# Designing a minibinder against GlpE

The target is GlpE, a bacterial thiosulfate sulfurtransferase, and the binder is a 69-residue miniprotein.

Target sequence: MSTFKHLSVDQAQQLLQDDNCQIVDIRDQQSYSLNHIEGATHLHNENVAGFVDAADKNAPLIVYCYHGNSSQGAAQYFANQGFAEVYSMDGGFEQWRQLYPSVSDN

Starting binder: ENKFEFDENMSLEEIYERIEKVAKGKARDFYLSMFKVAVENNGVTSARDLKDFLGPDFFESLKELEEKQ

Here is the predicted structure of the unmutated complex.
Amino acid sequence: MSTFKHLSVDQAQQLLQDDNCQIVDIRDQQSYSLNHIEGATHLHNENVAGFVDAADKNAPLIVYCYHGNSSQGAAQYFANQGFAEVYSMDGGFEQWRQLYPSVSDN
Amino acid sequence: ENKFEFDENMSLEEIYERIEKVAKGKARDFYLSMFKVAVENNGVTSARDLKDFLGPDFFESLKELEEKQ
């Protein structure tokens, strides 16, 4: 049984330069719509199964939330589902938005 | 309206059982993993600490699942 790794915001920014890197946002829909990391899939209870079934489990996966707390358990879940390289981003979106650009659903 | 509210007087065991009841399939395992990491890896020992650690989004999405049932 594999486990997730911690990732800083700076490390996440660098890893995301790889087109193969996947990223999911587990915050609520309103927060995601207002502002999120470019390329992030909004993940929620109704699409988690579909995401797991469709995703490339050999590609890196970054999981983030508001502050980096709940994303740890979410990342562990993905590791348990066979994702080979899963990260929880420390500091979450609140730290990311202080340092790097983000997008909204426009 | 009768929204499900997270009850700070619940035991961690009761919260675990509630998650098992309201969530199904991979979503259930997803929420249980967040619960387990909070309790086992991050020192969460009470319902109040769990709410503080996981934040309101976790419980709001569980509440939404229950309301659909």

The site on GlpE spans helical residues from V48 to D53 and from N69 to Q81, with loop residues including D28, L43, N45, E46 and Y66.

Every structure and outcome here is a computed prediction, not a laboratory measurement. Each round mutates the incumbent, the best binder so far.

## Round 1: D29E

What happens to binding when the binder carries D29E?

Predicted binding stays about level. On binder helix 2, both acids rest against GlpE's Y77. The longer glutamate also hydrogen-bonds to Q81, without evident benefit, so D29 stays.

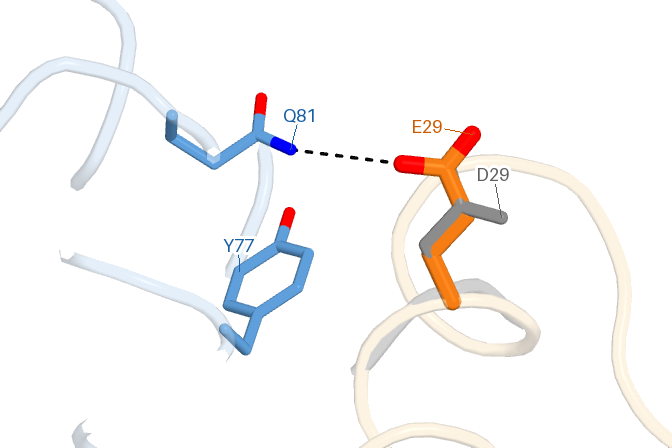
D29E beside GlpE's Y77 and Q81, with the old side chain gray, the new one orange and target residues blue. Each close-up shows one of several predicted models, with close polar atoms joined by dashes; the text follows the consensus of the predictions, so the two can differ.

## Round 2: D29Y and F30Y

Would D29Y with F30Y compromise the binder's hold?

Yes, the predicted hold loosens. Binder Y29 still meets GlpE's Y77, but Y30 loses the phenylalanine's contacts with L43 and F78. A hydroxyl may suit that greasy patch poorly, though neither mutation is tested alone. Both are dropped.

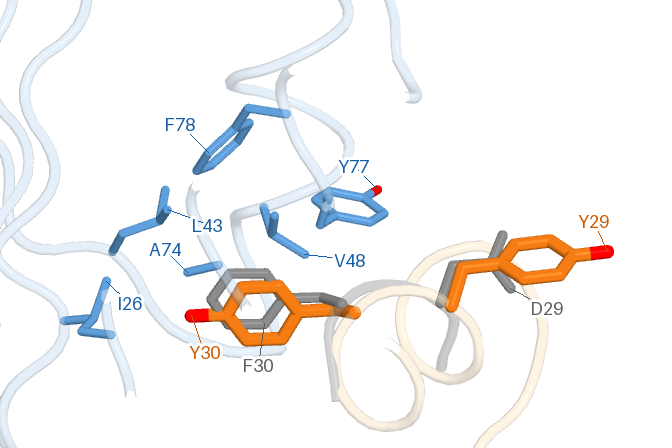
F30Y and D29Y near GlpE's L43, V48, Y77 and F78.

## Round 3: K26L and F53S

Do K26L and F53S together weaken or strengthen the grip?

They weaken it greatly in the prediction, leaving no reliable pose. Leucine cannot replace the salt bridge from binder K26 to GlpE's D53. On binder helix 3, serine lacks the ring that F53 lays against GlpE's N69. Either loss could matter.

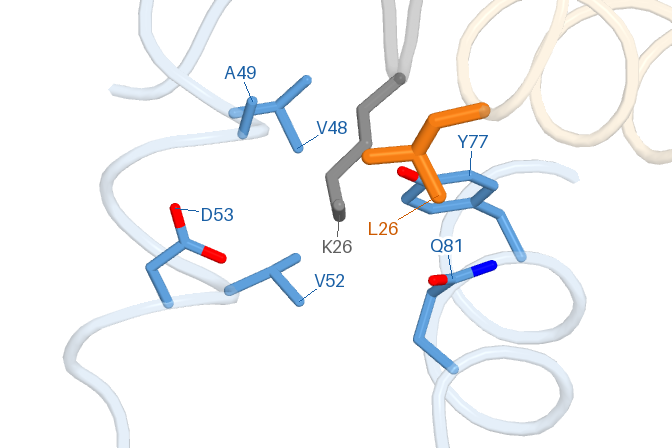
K26L near GlpE's A49, V52 and D53.

## Round 4: F30Y, V37P and F53G

Is the F30Y, V37P, F53G variant a poorer binder than the incumbent?

Yes, it is predicted to be far poorer, and its placement is uncertain. Binder V37 normally sits against GlpE's Q72, G73 and Q76. Proline there could distort helix 2, while glycine removes the F53 ring and tyrosine adds polarity at position 30. Their effects cannot be separated.

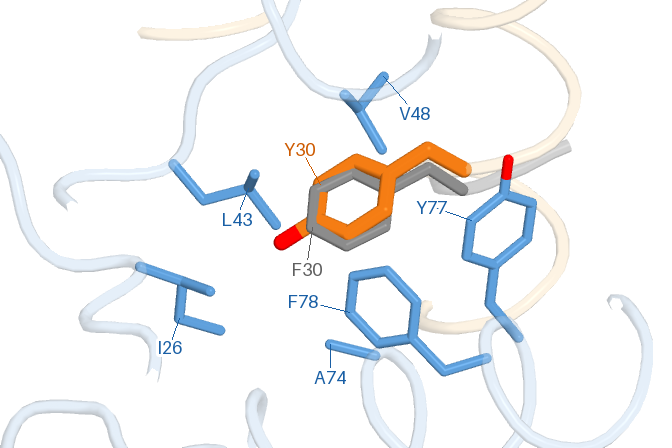
F30Y laid onto the earlier pose, near GlpE's L43, V48, Y77 and F78.

## Round 5: M34Q

Does M34Q make this a better binder?

No, it is expected to bind about equally. Methionine on binder helix 2 covers GlpE's S70 and G73, whereas glutamine covers G73 and A74. Similar length may let the polar side chain substitute, but M34 stays.

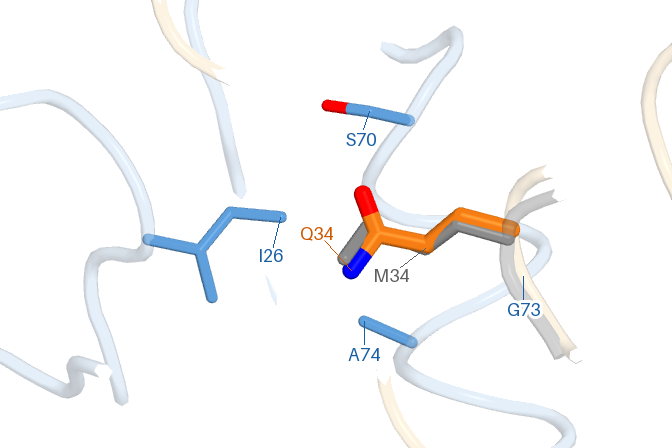
M34Q beside GlpE's S70, G73 and A74.

## Round 6: A27G and F53A

How is binding affected by A27G with F53A?

Negatively, the prediction suggests, with no dependable pose. Both mutations trim binder side chains: A27 had touched GlpE's N45, and F53 its N69. Lost packing or a floppier helix 2 could be responsible.

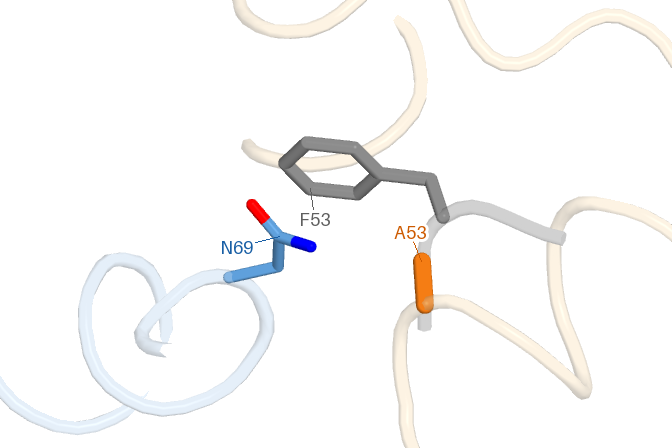
F53A beside GlpE's N69.

## Round 7: A27G, F53V and L54Y

What happens to binding with A27G, F53V and L54Y?

Predicted binding deteriorates sharply, and the binder cannot be placed with confidence. Besides trimming positions 27 and 53, this puts a bulky ring where binder L54 meets GlpE's S70. Crowding is possible, but no single cause is established.

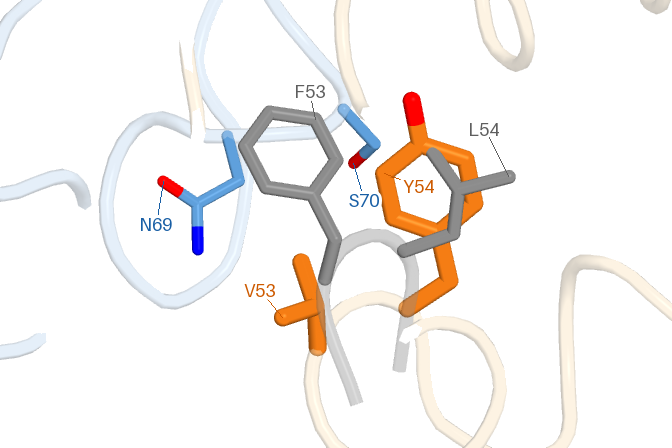
F53V and L54Y beside GlpE's N69 and S70.

## Round 8: S33A and L54I

Would S33A with L54I compromise the hold?

Yes, it probably would, and no clear pose emerges. Binder S33 hydrogen-bonds to GlpE's backbone at G73 and Y77, which alanine's side chain cannot do. Isoleucine also reshapes the binder's contact with S70, so the blame may be shared. The starting design remains the incumbent.

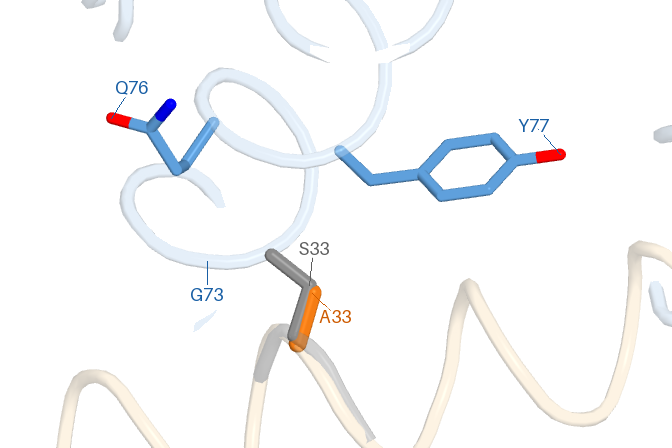
S33A near GlpE's G73, Q76 and Y77.

## Round 9: E20K and F30A

Do E20K and F30A weaken or strengthen the grip?

They strengthen the predicted grip, and both carry forward. Position 20, on binder helix 1, makes no lasting target contact with either residue. A30 keeps GlpE's Y77 but gives up L43, V48, A74 and F78, while binder N42 gains a hydrogen bond to Q72. These contacts do not readily explain the gain, and neither mutation can claim it alone.

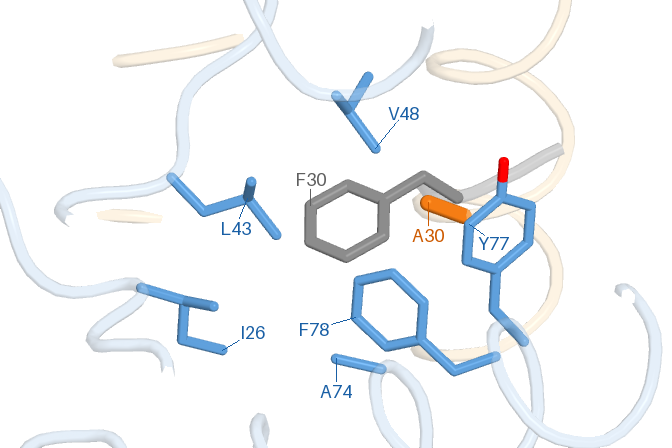
F30A near GlpE's L43, V48, A74, Y77 and F78.

## Round 10: D57Y

Is the D57Y variant a poorer binder than the incumbent?

Yes, far poorer by prediction. On binder helix 4, D57 touches GlpE's Y66 and hydrogen-bonds to the backbone of D28, despite their like charges. With tyrosine the binder docks differently, and Y57 only grazes V48 and Y77. The small polar side chain apparently helps set the pose.

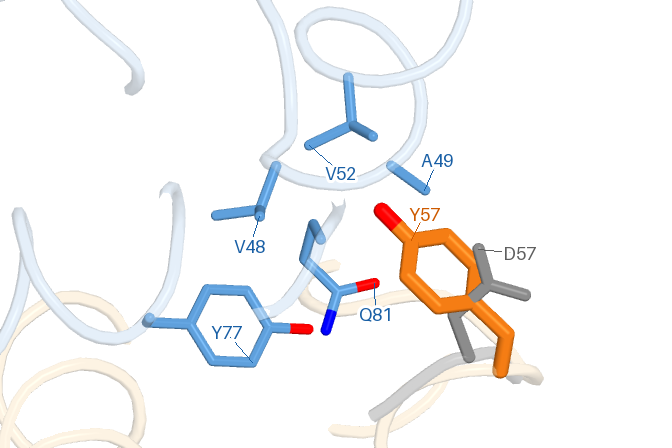
D57Y with the old binder laid onto the new pose, near GlpE's V48 and Y77.

## Round 11: S33L

Does S33L make this a better binder?

No, the prediction is much worse, with no trustworthy pose. Leucine removes the serine's hydrogen bonding and adds bulk against the GlpE helix bearing G73 and Y77. Together with round 8, this suggests a need for a small hydroxyl-bearing residue.

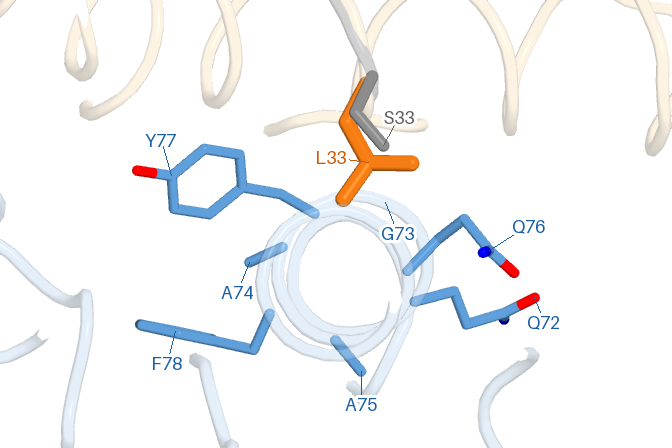
S33L laid onto the earlier pose, beside GlpE's G73, Q76 and Y77.

## Round 12: F53Y and D57L

How is binding affected by F53Y with D57L?

Very negatively, as modelled. The pose changes: binder Y53 still touches and hydrogen-bonds to GlpE's N69, but L57 lies against A74 and Y77, having left D28 and Y66. This echoes round 10, making the loss of D57 a plausible cause, though F53Y may contribute.

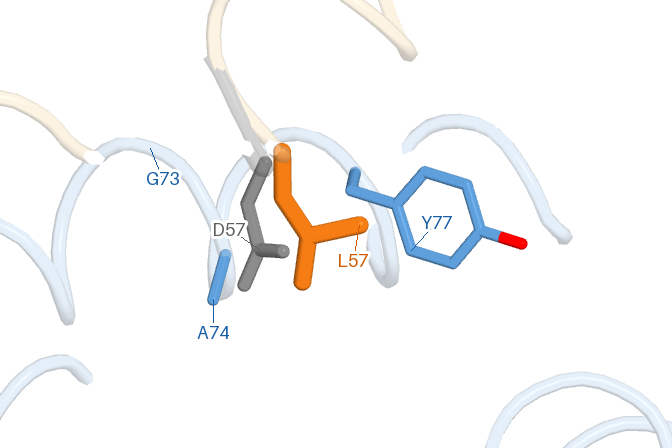
D57L with the old binder laid onto the new pose, near GlpE's G73, A74 and Y77.

## Round 13: K26H, Y31W and L65K

What happens to binding with K26H, Y31W and L65K?

It probably deteriorates. Binder H26 trades GlpE's V52 for V48 and a hydrogen bond to Y77. W31 loses the tyrosine's hydrogen bond to N45, K65 loses the leucine's packing there, and the salt bridge from binder K68 to GlpE's E46 disappears. Thinner coverage of this loop may explain the decline, and all three are dropped.

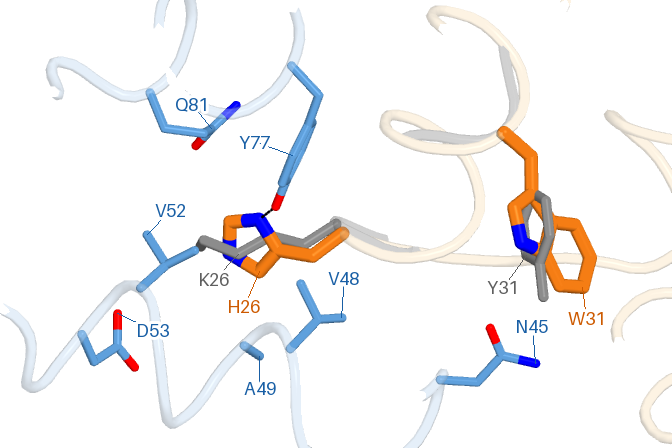
K26H and Y31W near GlpE's N45, V48, V52 and Y77.

## Round 14: A27L

Would A27L compromise the hold?

Unlikely; the predicted hold tightens, and L27 carries forward. Alanine on binder helix 2 only brushes GlpE's N45 and V48, whereas leucine settles against both. Filling that gap seems to outweigh binder Y31's lost packing on N45.

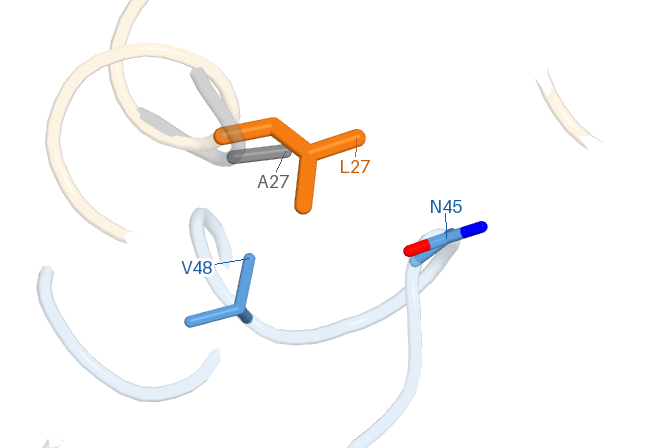
A27L beside GlpE's N45 and V48.

## Round 15: L27Y

Does L27Y weaken or strengthen the grip?

It greatly weakens the computed grip. Tyrosine keeps GlpE's N45 but loses V48. Binder K26 also leaves V52, and binder S61 loses its backbone hydrogen bond to N45. The space that suits leucine may not accommodate a rigid, polar-tipped ring, so L27 stays.

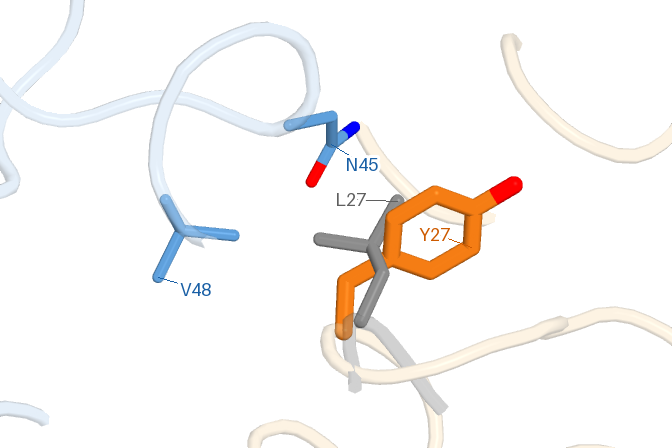
L27Y beside GlpE's N45 and V48.

## Round 16: A30F, Y31H and N42H

Is the A30F, Y31H, N42H variant a poorer binder than the incumbent?

No, it is predicted to be better, and all three carry forward. Restored F30 reaches beyond GlpE's Y77 to L43, V48 and A74. H31 gives up the hydrogen bond to N45, but binder S61 gains one, and H42 preserves the bond to Q72. Nonpolar packing may help, yet round 9 improved while removing this same ring, so credit belongs to the combination.

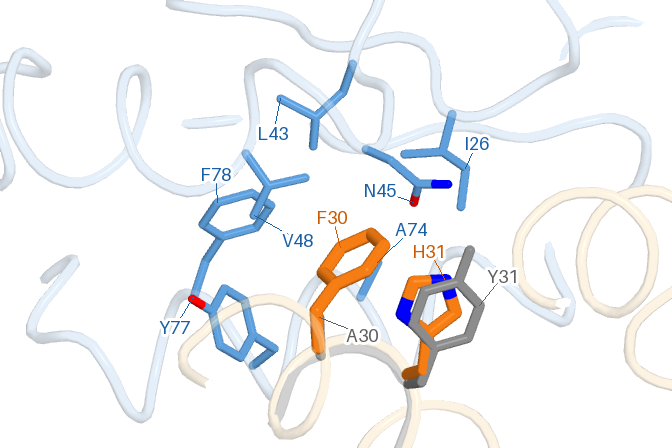
A30F and Y31H near GlpE's L43, N45, V48, A74 and Y77.

## Round 17: D29E

Does D29E make this incumbent a better binder?

No, predicted binding is essentially unchanged. As in round 1, glutamate keeps GlpE's Y77 and adds a hydrogen bond to Q81, which may merely replace bonds to water. D29 stays.

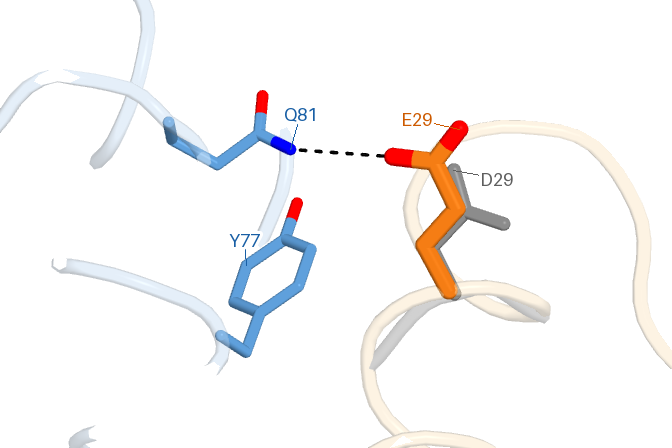
D29E beside GlpE's Y77 and Q81.

## What GlpE wants from a binder

The best design comes from round 16 and differs from the start by E20K, A27L, Y31H and N42H. It is predicted to bind far better, with a confidently modelled interface.

Final binder: ENKFEFDENMSLEEIYERIKKVAKGKLRDFHLSMFKVAVENHGVTSARDLKDFLGPDFFESLKELEEKQ

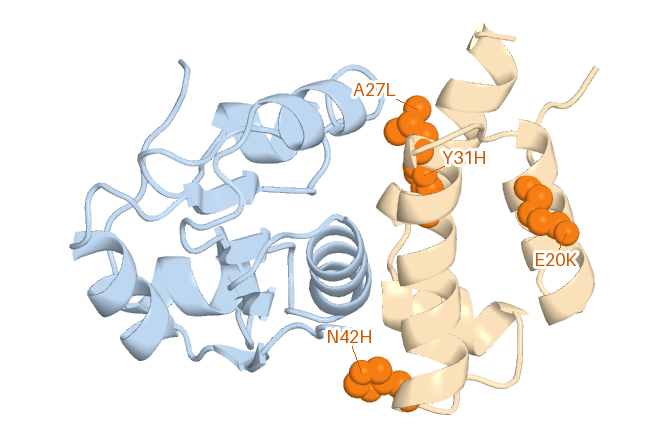
The final complex, with GlpE pale blue, the binder pale orange and side chains that differ from the start as orange spheres.

The clearest preferences in the predictions are leucine at binder position 27 against GlpE's N45 and V48, serine at 33 against the backbone at G73 and Y77, and aspartate at 57 beside D28 and Y66.

More tentatively, they favor keeping binder K26 opposite GlpE's D53, V37 on G73, F53 on N69, L54 on S70 and L65 on N45, all altered only in combinations. Binder H42, S61 and K68 add polar links to Q72, N45 and E46. F30 covers the nonpolar patch, although alanine can also serve, and positions 29 and 34 tolerate glutamate and glutamine respectively.

The predictions disfavor tyrosine at 27, leucine at 33 and large hydrophobic replacements at 57. An extra hydrogen bond, as with E29, need not improve predicted binding.